# Nanobody variants against a hydrogenase maturation protease

The target is a hydrogenase maturation protease from Pseudomonadota. The site combines an exposed β-strand with neighbouring helices and loops, and the binder is a 122-residue nanobody.

Target sequence: MMAADGNTVLLGIGNVLWADEGFGPHVVARLQERGDLPPAVELVDGGTQGLYLLPLVQDAARMIVFDAVDFGRPPGEMVVLRDGAIPAFFGQRPLSLHQTGFTDVLAAAELTGRCPRAITLIGVQYANIETWGGGLSAAVAAAIDPAIEMSRRELQSWKEMPHA

Starting binder: EVQLVESGGGLVQPGRSLTLSCAASGFTFSRTIMGWYRQAPGKQRELVAAIEGSDTDYADSVKGRFTISRDNAKNSIYLQMNSLRPEDTALYYCALYLYDRGPIEIIVITYWGQGTQVTVSS

Backbone model:
Amino acid sequence: MMAADGNTVLLGIGNVLWADEGFGPHVVARLQERGDLPPAVELVDGGTQGLYLLPLVQDAARMIVFDAVDFGRPPGEMVVLRDGAIPAFFGQRPLSLHQTGFTDVLAAAELTGRCPRAITLIGVQYANIETWGGGLSAAVAAAIDPAIEMSRRELQSWKEMPHA
Amino acid sequence: EVQLVESGGGLVQPGRSLTLSCAASGFTFSRTIMGWYRQAPGKQRELVAAIEGSDTDYADSVKGRFTISRDNAKNSIYLQMNSLRPEDTALYYCALYLYDRGPIEIIVITYWGQGTQVTVSS
Repeated sequence: MMAADGNTVLLGIGNVLWADEGFGPHVVARLQERGDLPPAVELVDGGTQGLYLLPLVQDAARMIVFDAVDFGRPPGEMVVLRDGAIPAFFGQRPLSLHQTGFTDVLAAAELTGRCPRAITLIGVQYANIETWGGGLSAAVAAAIDPAIEMSRRELQSWKEMPHA
Repeated sequence: EVQLVESGGGLVQPGRSLTLSCAASGFTFSRTIMGWYRQAPGKQRELVAAIEGSDTDYADSVKGRFTISRDNAKNSIYLQMNSLRPEDTALYYCALYLYDRGPIEIIVITYWGQGTQVTVSS
């Protein structure tokens, strides 16, 4: 009933085997441990699936994406980007491999006319993406809870908006 | 320079109460989220409570026992902790999320206090 416009998806992307590239999946794992998301919210570890995520994006009404990014700030700082700001932001900067892949998924969804009404990227500035087998750097690990809090605020803001 | 000054921690018996406070200074942004996080030995840091304006969030484990409040004139938050249990024993951190709400790009900077110890034991 409260999800009459379709589902809301929280998606973590990245690779847990390569240091800070594991941020997205670690956020998802922490959200799963907490278990405090509304039942209508679908939580997805997208890993490095790339274009296999297209149906998920096409079918979501609203989406939040967690990712490790390079935006030239101290490690652990975050950026929140909405809708068209996501491709605009990355069009001005070198892209990491999985960031390039996800923007291709968004472009493909747009070409089909099947996109979320709202999509938000919550990105953390990584310190290290080159160490195999390591966990998150201290600065990036410390950003997990702040990222979750920003996502909860985003979800709340969507509940306050009328349906189109 | 942003500063977070925590106080109010201590040793208390189960069932008793404590009030934590955190004063923030050194910033001019109008948009802030403040909150309390805690970390017990061997555990990950977890949310306790957060507040922005009138909006509050609480961890399920503390709902009904803890109350967060904010004094905007002093840039301070408080955590009233009632009915304390041994499992509430932890180092409690004040957190400040500093940001501007924009339509396009929002940079979020998080500041952490040094923590104040709360120990609940007989």

All structures and changes in binding described here are computed predictions, and none has been confirmed by measurement. Numbering is sequential along each chain and follows no antibody scheme. Each candidate is one edit to the current lead, initially the starting binder.

## 1. D100E

D100, in the binder's CDR3, has no steady contact with the target. With D100E, the binder is predicted to bind much more avidly, and this candidate becomes the current lead.

E100 forms a salt bridge with target R73, probably because the extra methylene brings its carboxylate within reach. Binder I104 also gains contacts with target A88 and F89, while binder I107 loses contact with R73.

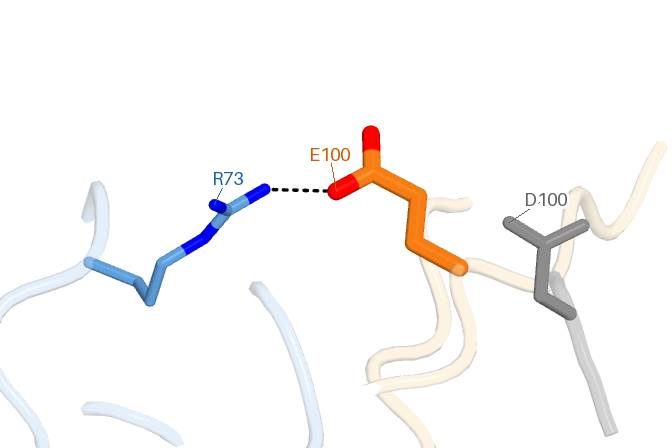
D100E with the old binder laid onto the new pose, showing the old side chain in gray, the new one in orange and target R73 in blue. Throughout, dashed lines are the polar contacts of just the one model drawn; a bond that most other predictions lack is treated as absent in the text.

## 2. E52Y

Binder E52, in CDR2, makes a salt bridge with target R153. Benchmarked against the current lead, the E52Y variant ranks lower for predicted binding and is set aside.

The tyrosine only grazes R153. A neutral ring seems a poor substitute for the charge pair.

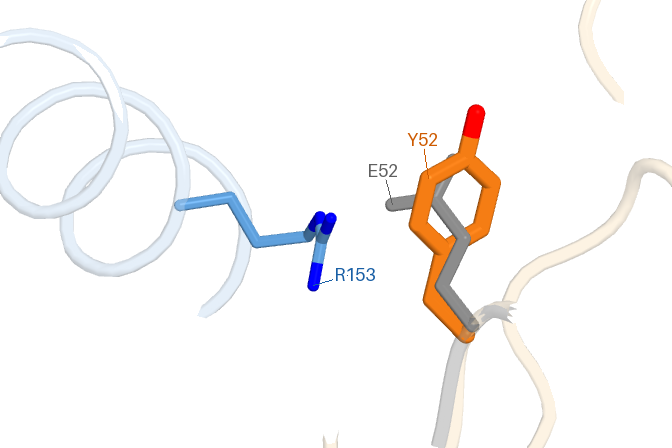
E52Y beside target R153.

## 3. I106Q

In CDR3, the backbone of binder I106 hydrogen-bonds to that of target V80. With I106Q, binding is expected to fall sharply, so the current lead stays.

Q106 keeps the backbone bond, so the contacts do not explain the loss. One possibility is that β-branched isoleucine better holds this stretch in an extended shape.

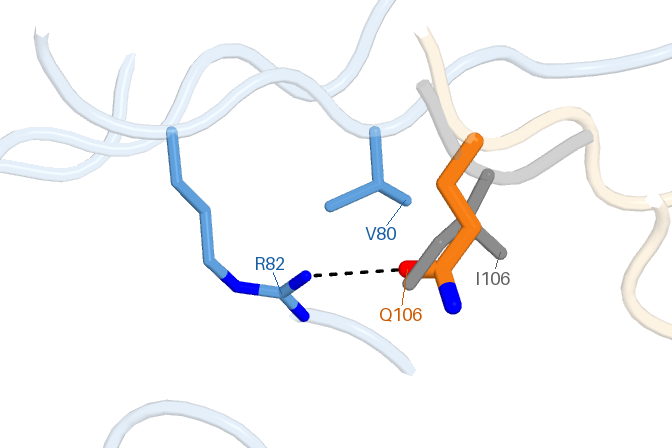
I106Q with target V80 and R82.

## 4. Y99D

Binder Y99, in CDR3, rests against target M150. Predicted binding after Y99D is improved, and the edit joins D100E in the current lead.

D99 forms a salt bridge with target R153, which likely outweighs the lost ring contact. Elsewhere, binder I33 meets target M150, and binder L47 gains packing and a backbone hydrogen bond with target D145. Binder T110 and W112 no longer pack against target P146.

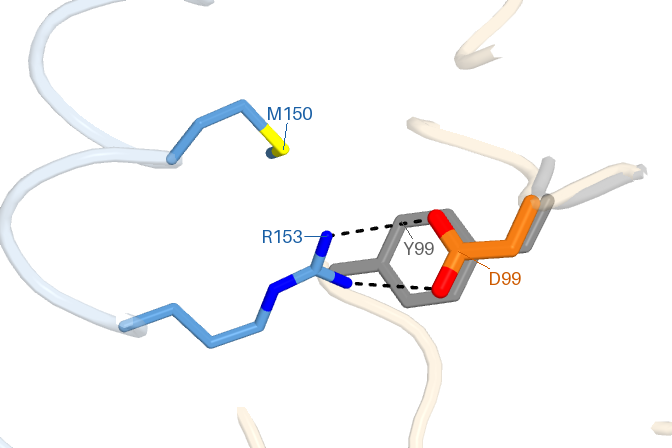
Y99D with target M150 and R153.

## 5. I107W

Binder I107, in CDR3, lies against target F71 and V79. With I107W, the binder is expected to bind far less avidly, and isoleucine stays.

The candidate cannot be placed reliably on the target. The indole may be too bulky for the space beside the paired strands.

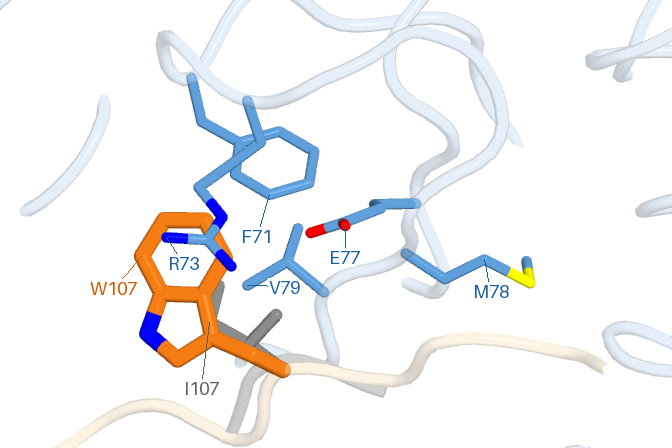
I107W among target F71, R73, E77, M78 and V79.

## 6. I106L

This edit puts an isomer at binder I106, the backbone partner of target V80. Against the current lead, the I106L variant ranks far lower for predicted binding and is dropped.

No dependable pose emerges. Since leucine and glutamine both fare badly, hydrophobicity alone appears insufficient, and the β-branching that both lack may matter.

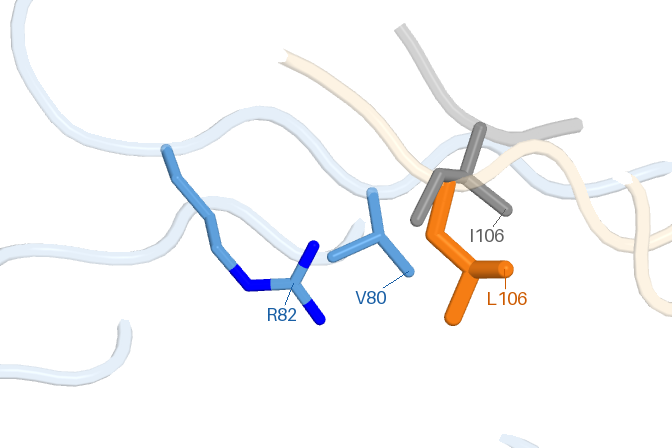
I106L with target V80 and R82.

## 7. D57N

Binder D57, in CDR2, makes salt bridges with target R34 and R152. It packs against target E149 and R152, with the like charges of target D36 and E149 close by. After D57N, binding is expected to decrease greatly, so aspartate stays.

N57 hydrogen-bonds to E149 and still touches R152, but the salt bridges are gone. Binder T56 also loses its backbone hydrogen bond to R152, and binder L47 its packing against target D145. Attraction to the arginines apparently outweighs repulsion from the nearby acids.

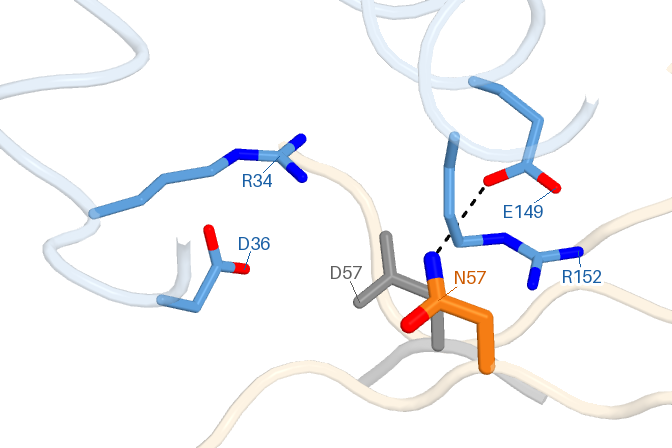
D57N among target R34, D36, E149 and R152.

## 8. V108M

Binder V108, in CDR3, pairs its backbone with target M78 and nestles against target M78 and M150. Modelled binding after V108M is greatly reduced, and the current lead is unchanged.

M108 keeps these contacts, but binder D55 loses its salt bridge with target R152. The local contacts offer no clear cause, though the longer, unbranched side chain may shift the binder.

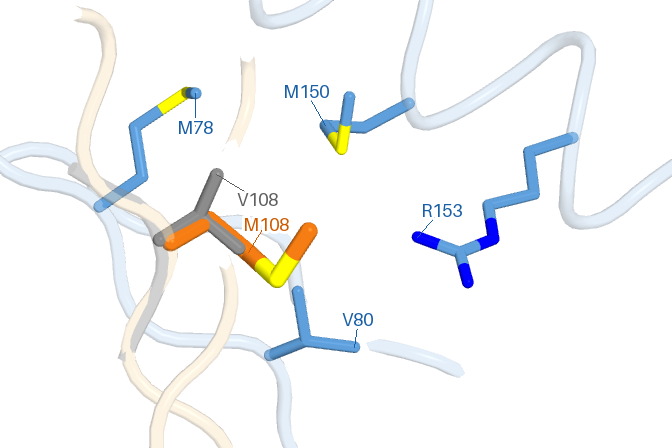
V108M with target M78, V80, M150 and R153.

## 9. Y97L

Binder Y97, in CDR3, covers P146, E149 and M150 on a target helix. With Y97L, the binder is predicted to bind more avidly, and the edit joins D100E and Y99D in the current lead.

L97 keeps P146 and M150, while binder I33 trades its M150 contact for E149. Binder E52 loses packing against target R153, and binder R31 brings a like charge near that arginine. Leucine may fit the nonpolar patch well enough to offset these costs.

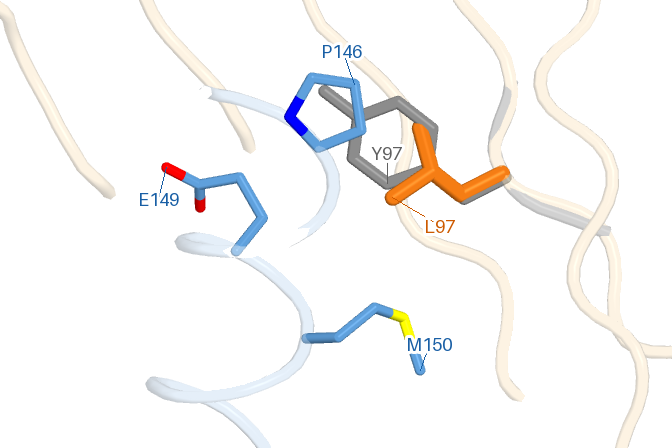
Y97L with target P146, E149 and M150.

## 10. L97K

Binder L97 now sits on target P146 and M150. Benchmarked against the current lead, the L97K variant ranks far lower for predicted binding and is not kept.

Its placement on the target is uncertain. Burying a charge against proline and methionine is probably costly, even with target E149 nearby.

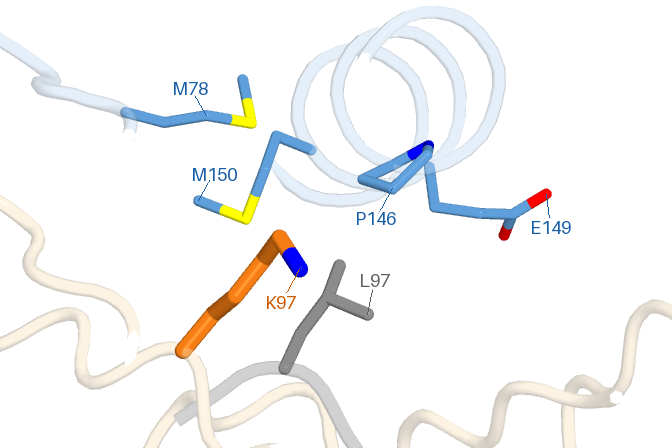
L97K with target M78, P146, E149 and M150.

## 11. D57H

This candidate returns to binder D57, the salt-bridge partner of target R34 and R152. With D57H, binding is expected to drop steeply, and the current lead stands.

There is no reliable pose to inspect. Histidine, like asparagine, removes the negative charge, which supports the idea that these arginines need an acidic partner.

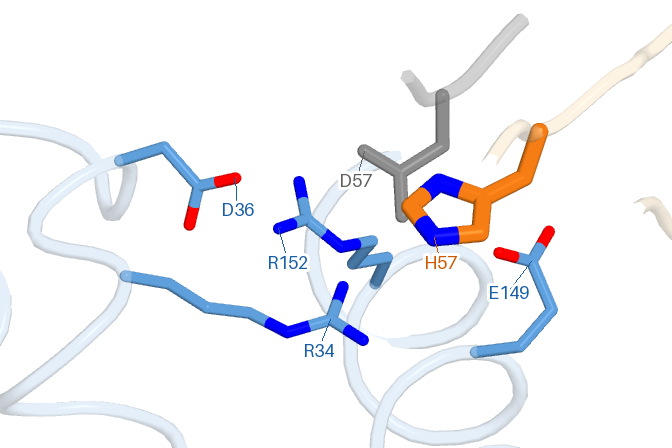
D57H among target R34, D36, E149 and R152.

## 12. T110S

Binder T110, late in CDR3, only brushes target M78 and P146. Computed binding after T110S is much reduced, so threonine stays.

The candidate has no well-defined pose, and such light contacts do not explain the loss. Threonine's methyl group may help shape the loop.

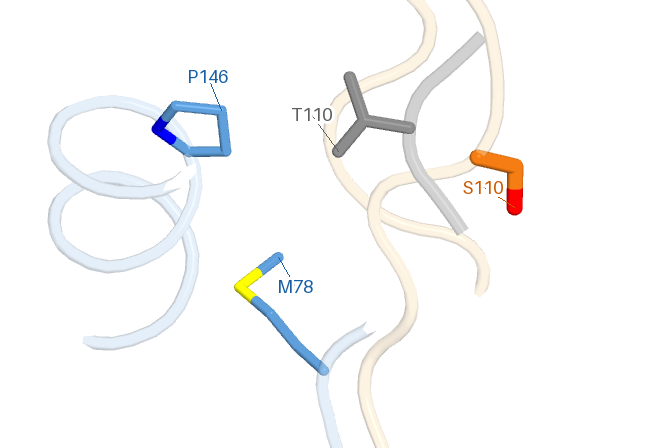
T110S laid onto the earlier design's pose, with target M78 and P146.

## 13. I104K

Binder I104, in CDR3, contacts target A85, A88 and F89. With I104K, the binder is predicted to bind far less avidly, and the edit is dropped.

No trustworthy complex results. This nonpolar helical patch likely offers nothing to compensate for lysine's charge.

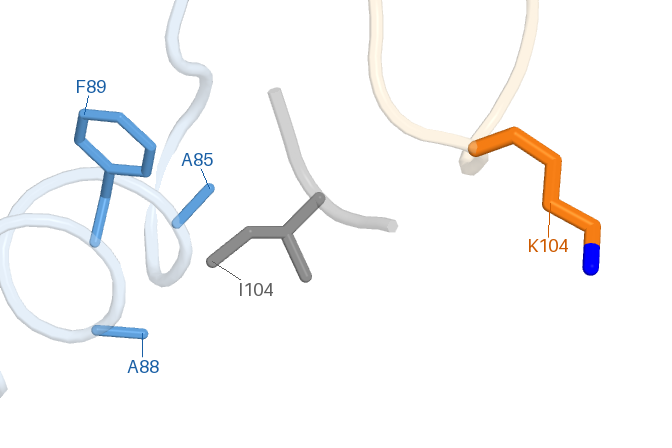
I104K laid onto the earlier design's pose, with target A85, A88 and F89.

## 14. L97I

This edit moves the branch point of binder L97, which touches target P146 and M150. After L97I, binding is expected to decrease greatly relative to the current lead, so leucine stays.

The pose is unresolved. Leucine outranks tyrosine, lysine and isoleucine here, suggesting that the patch selects for shape as well as hydrophobicity.

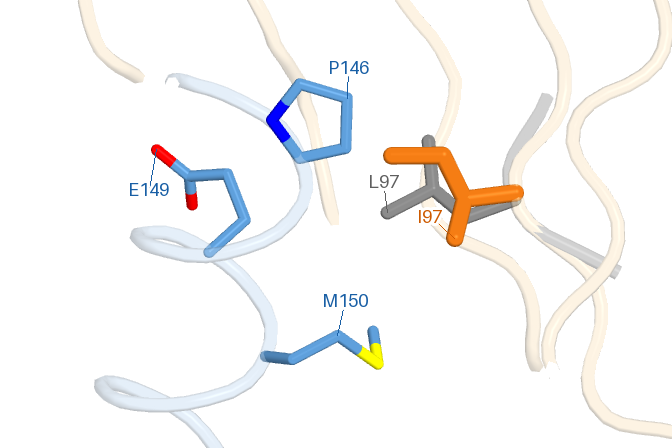
L97I with target P146, E149 and M150.

## 15. A50Y

Binder A50, in CDR2, sits against target E149. Predicted binding after A50Y is sharply reduced, and alanine stays.

Y50 touches target E149 and R152 and hydrogen-bonds to R152, while binder E52 regains packing against target R153. In the framework, however, binder Y37 loses target P146, and binder L47 loses its packing and backbone bond with target D145. The ring may gain its contacts by wedging the framework away.

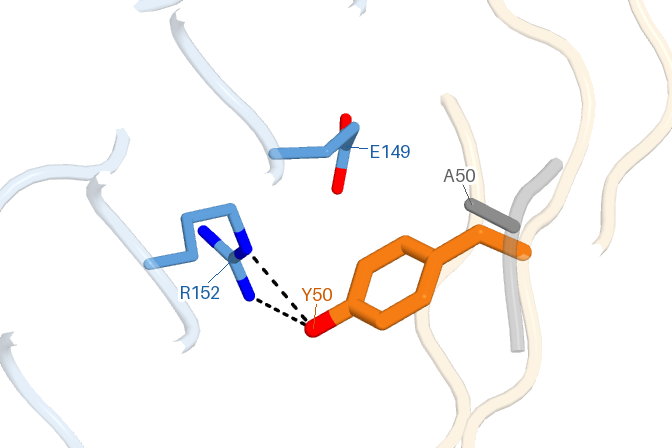
A50Y with target E149 and R152.

## The best design

The best design is candidate 9, which carries Y97L, Y99D and D100E. It ranks far above the starting binder for predicted binding, and its interface is modelled with confidence.

Final binder: EVQLVESGGGLVQPGRSLTLSCAASGFTFSRTIMGWYRQAPGKQRELVAAIEGSDTDYADSVKGRFTISRDNAKNSIYLQMNSLRPEDTALYYCALLLDERGPIEIIVITYWGQGTQVTVSS

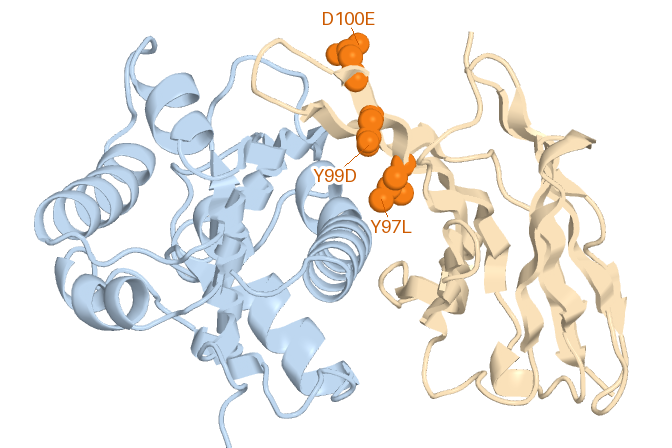
The final complex, with the target in pale blue, the binder in pale orange and the side chains that differ from the start as orange spheres.

## What this target wants from a binder

The predictions favor a CDR3 that pairs with the target's exposed strand, with binder I106 and V108 bonded through the backbone to target V80 and M78. They prefer the β-branched side chains at binder 106, 107, 108 and 110 to every replacement tried. They also favor aliphatic residues on the nonpolar patches: binder I104 on target A85, A88 and F89, and binder L97 on target P146 and M150.

Around this core, they favor acids facing the target's arginines: binder E100 for target R73, binder E52 and D99 for target R153, and binder D57 for target R34 and R152.

In the binder, the predictions argue against removing the charge at 52 or 57, placing lysine at 97 or 104, and adding bulk at 50, 107 or 108. Even conservative swaps call for care, since exchanging leucine and isoleucine at 97 or 106, or trimming T110 to serine, carries a large predicted cost.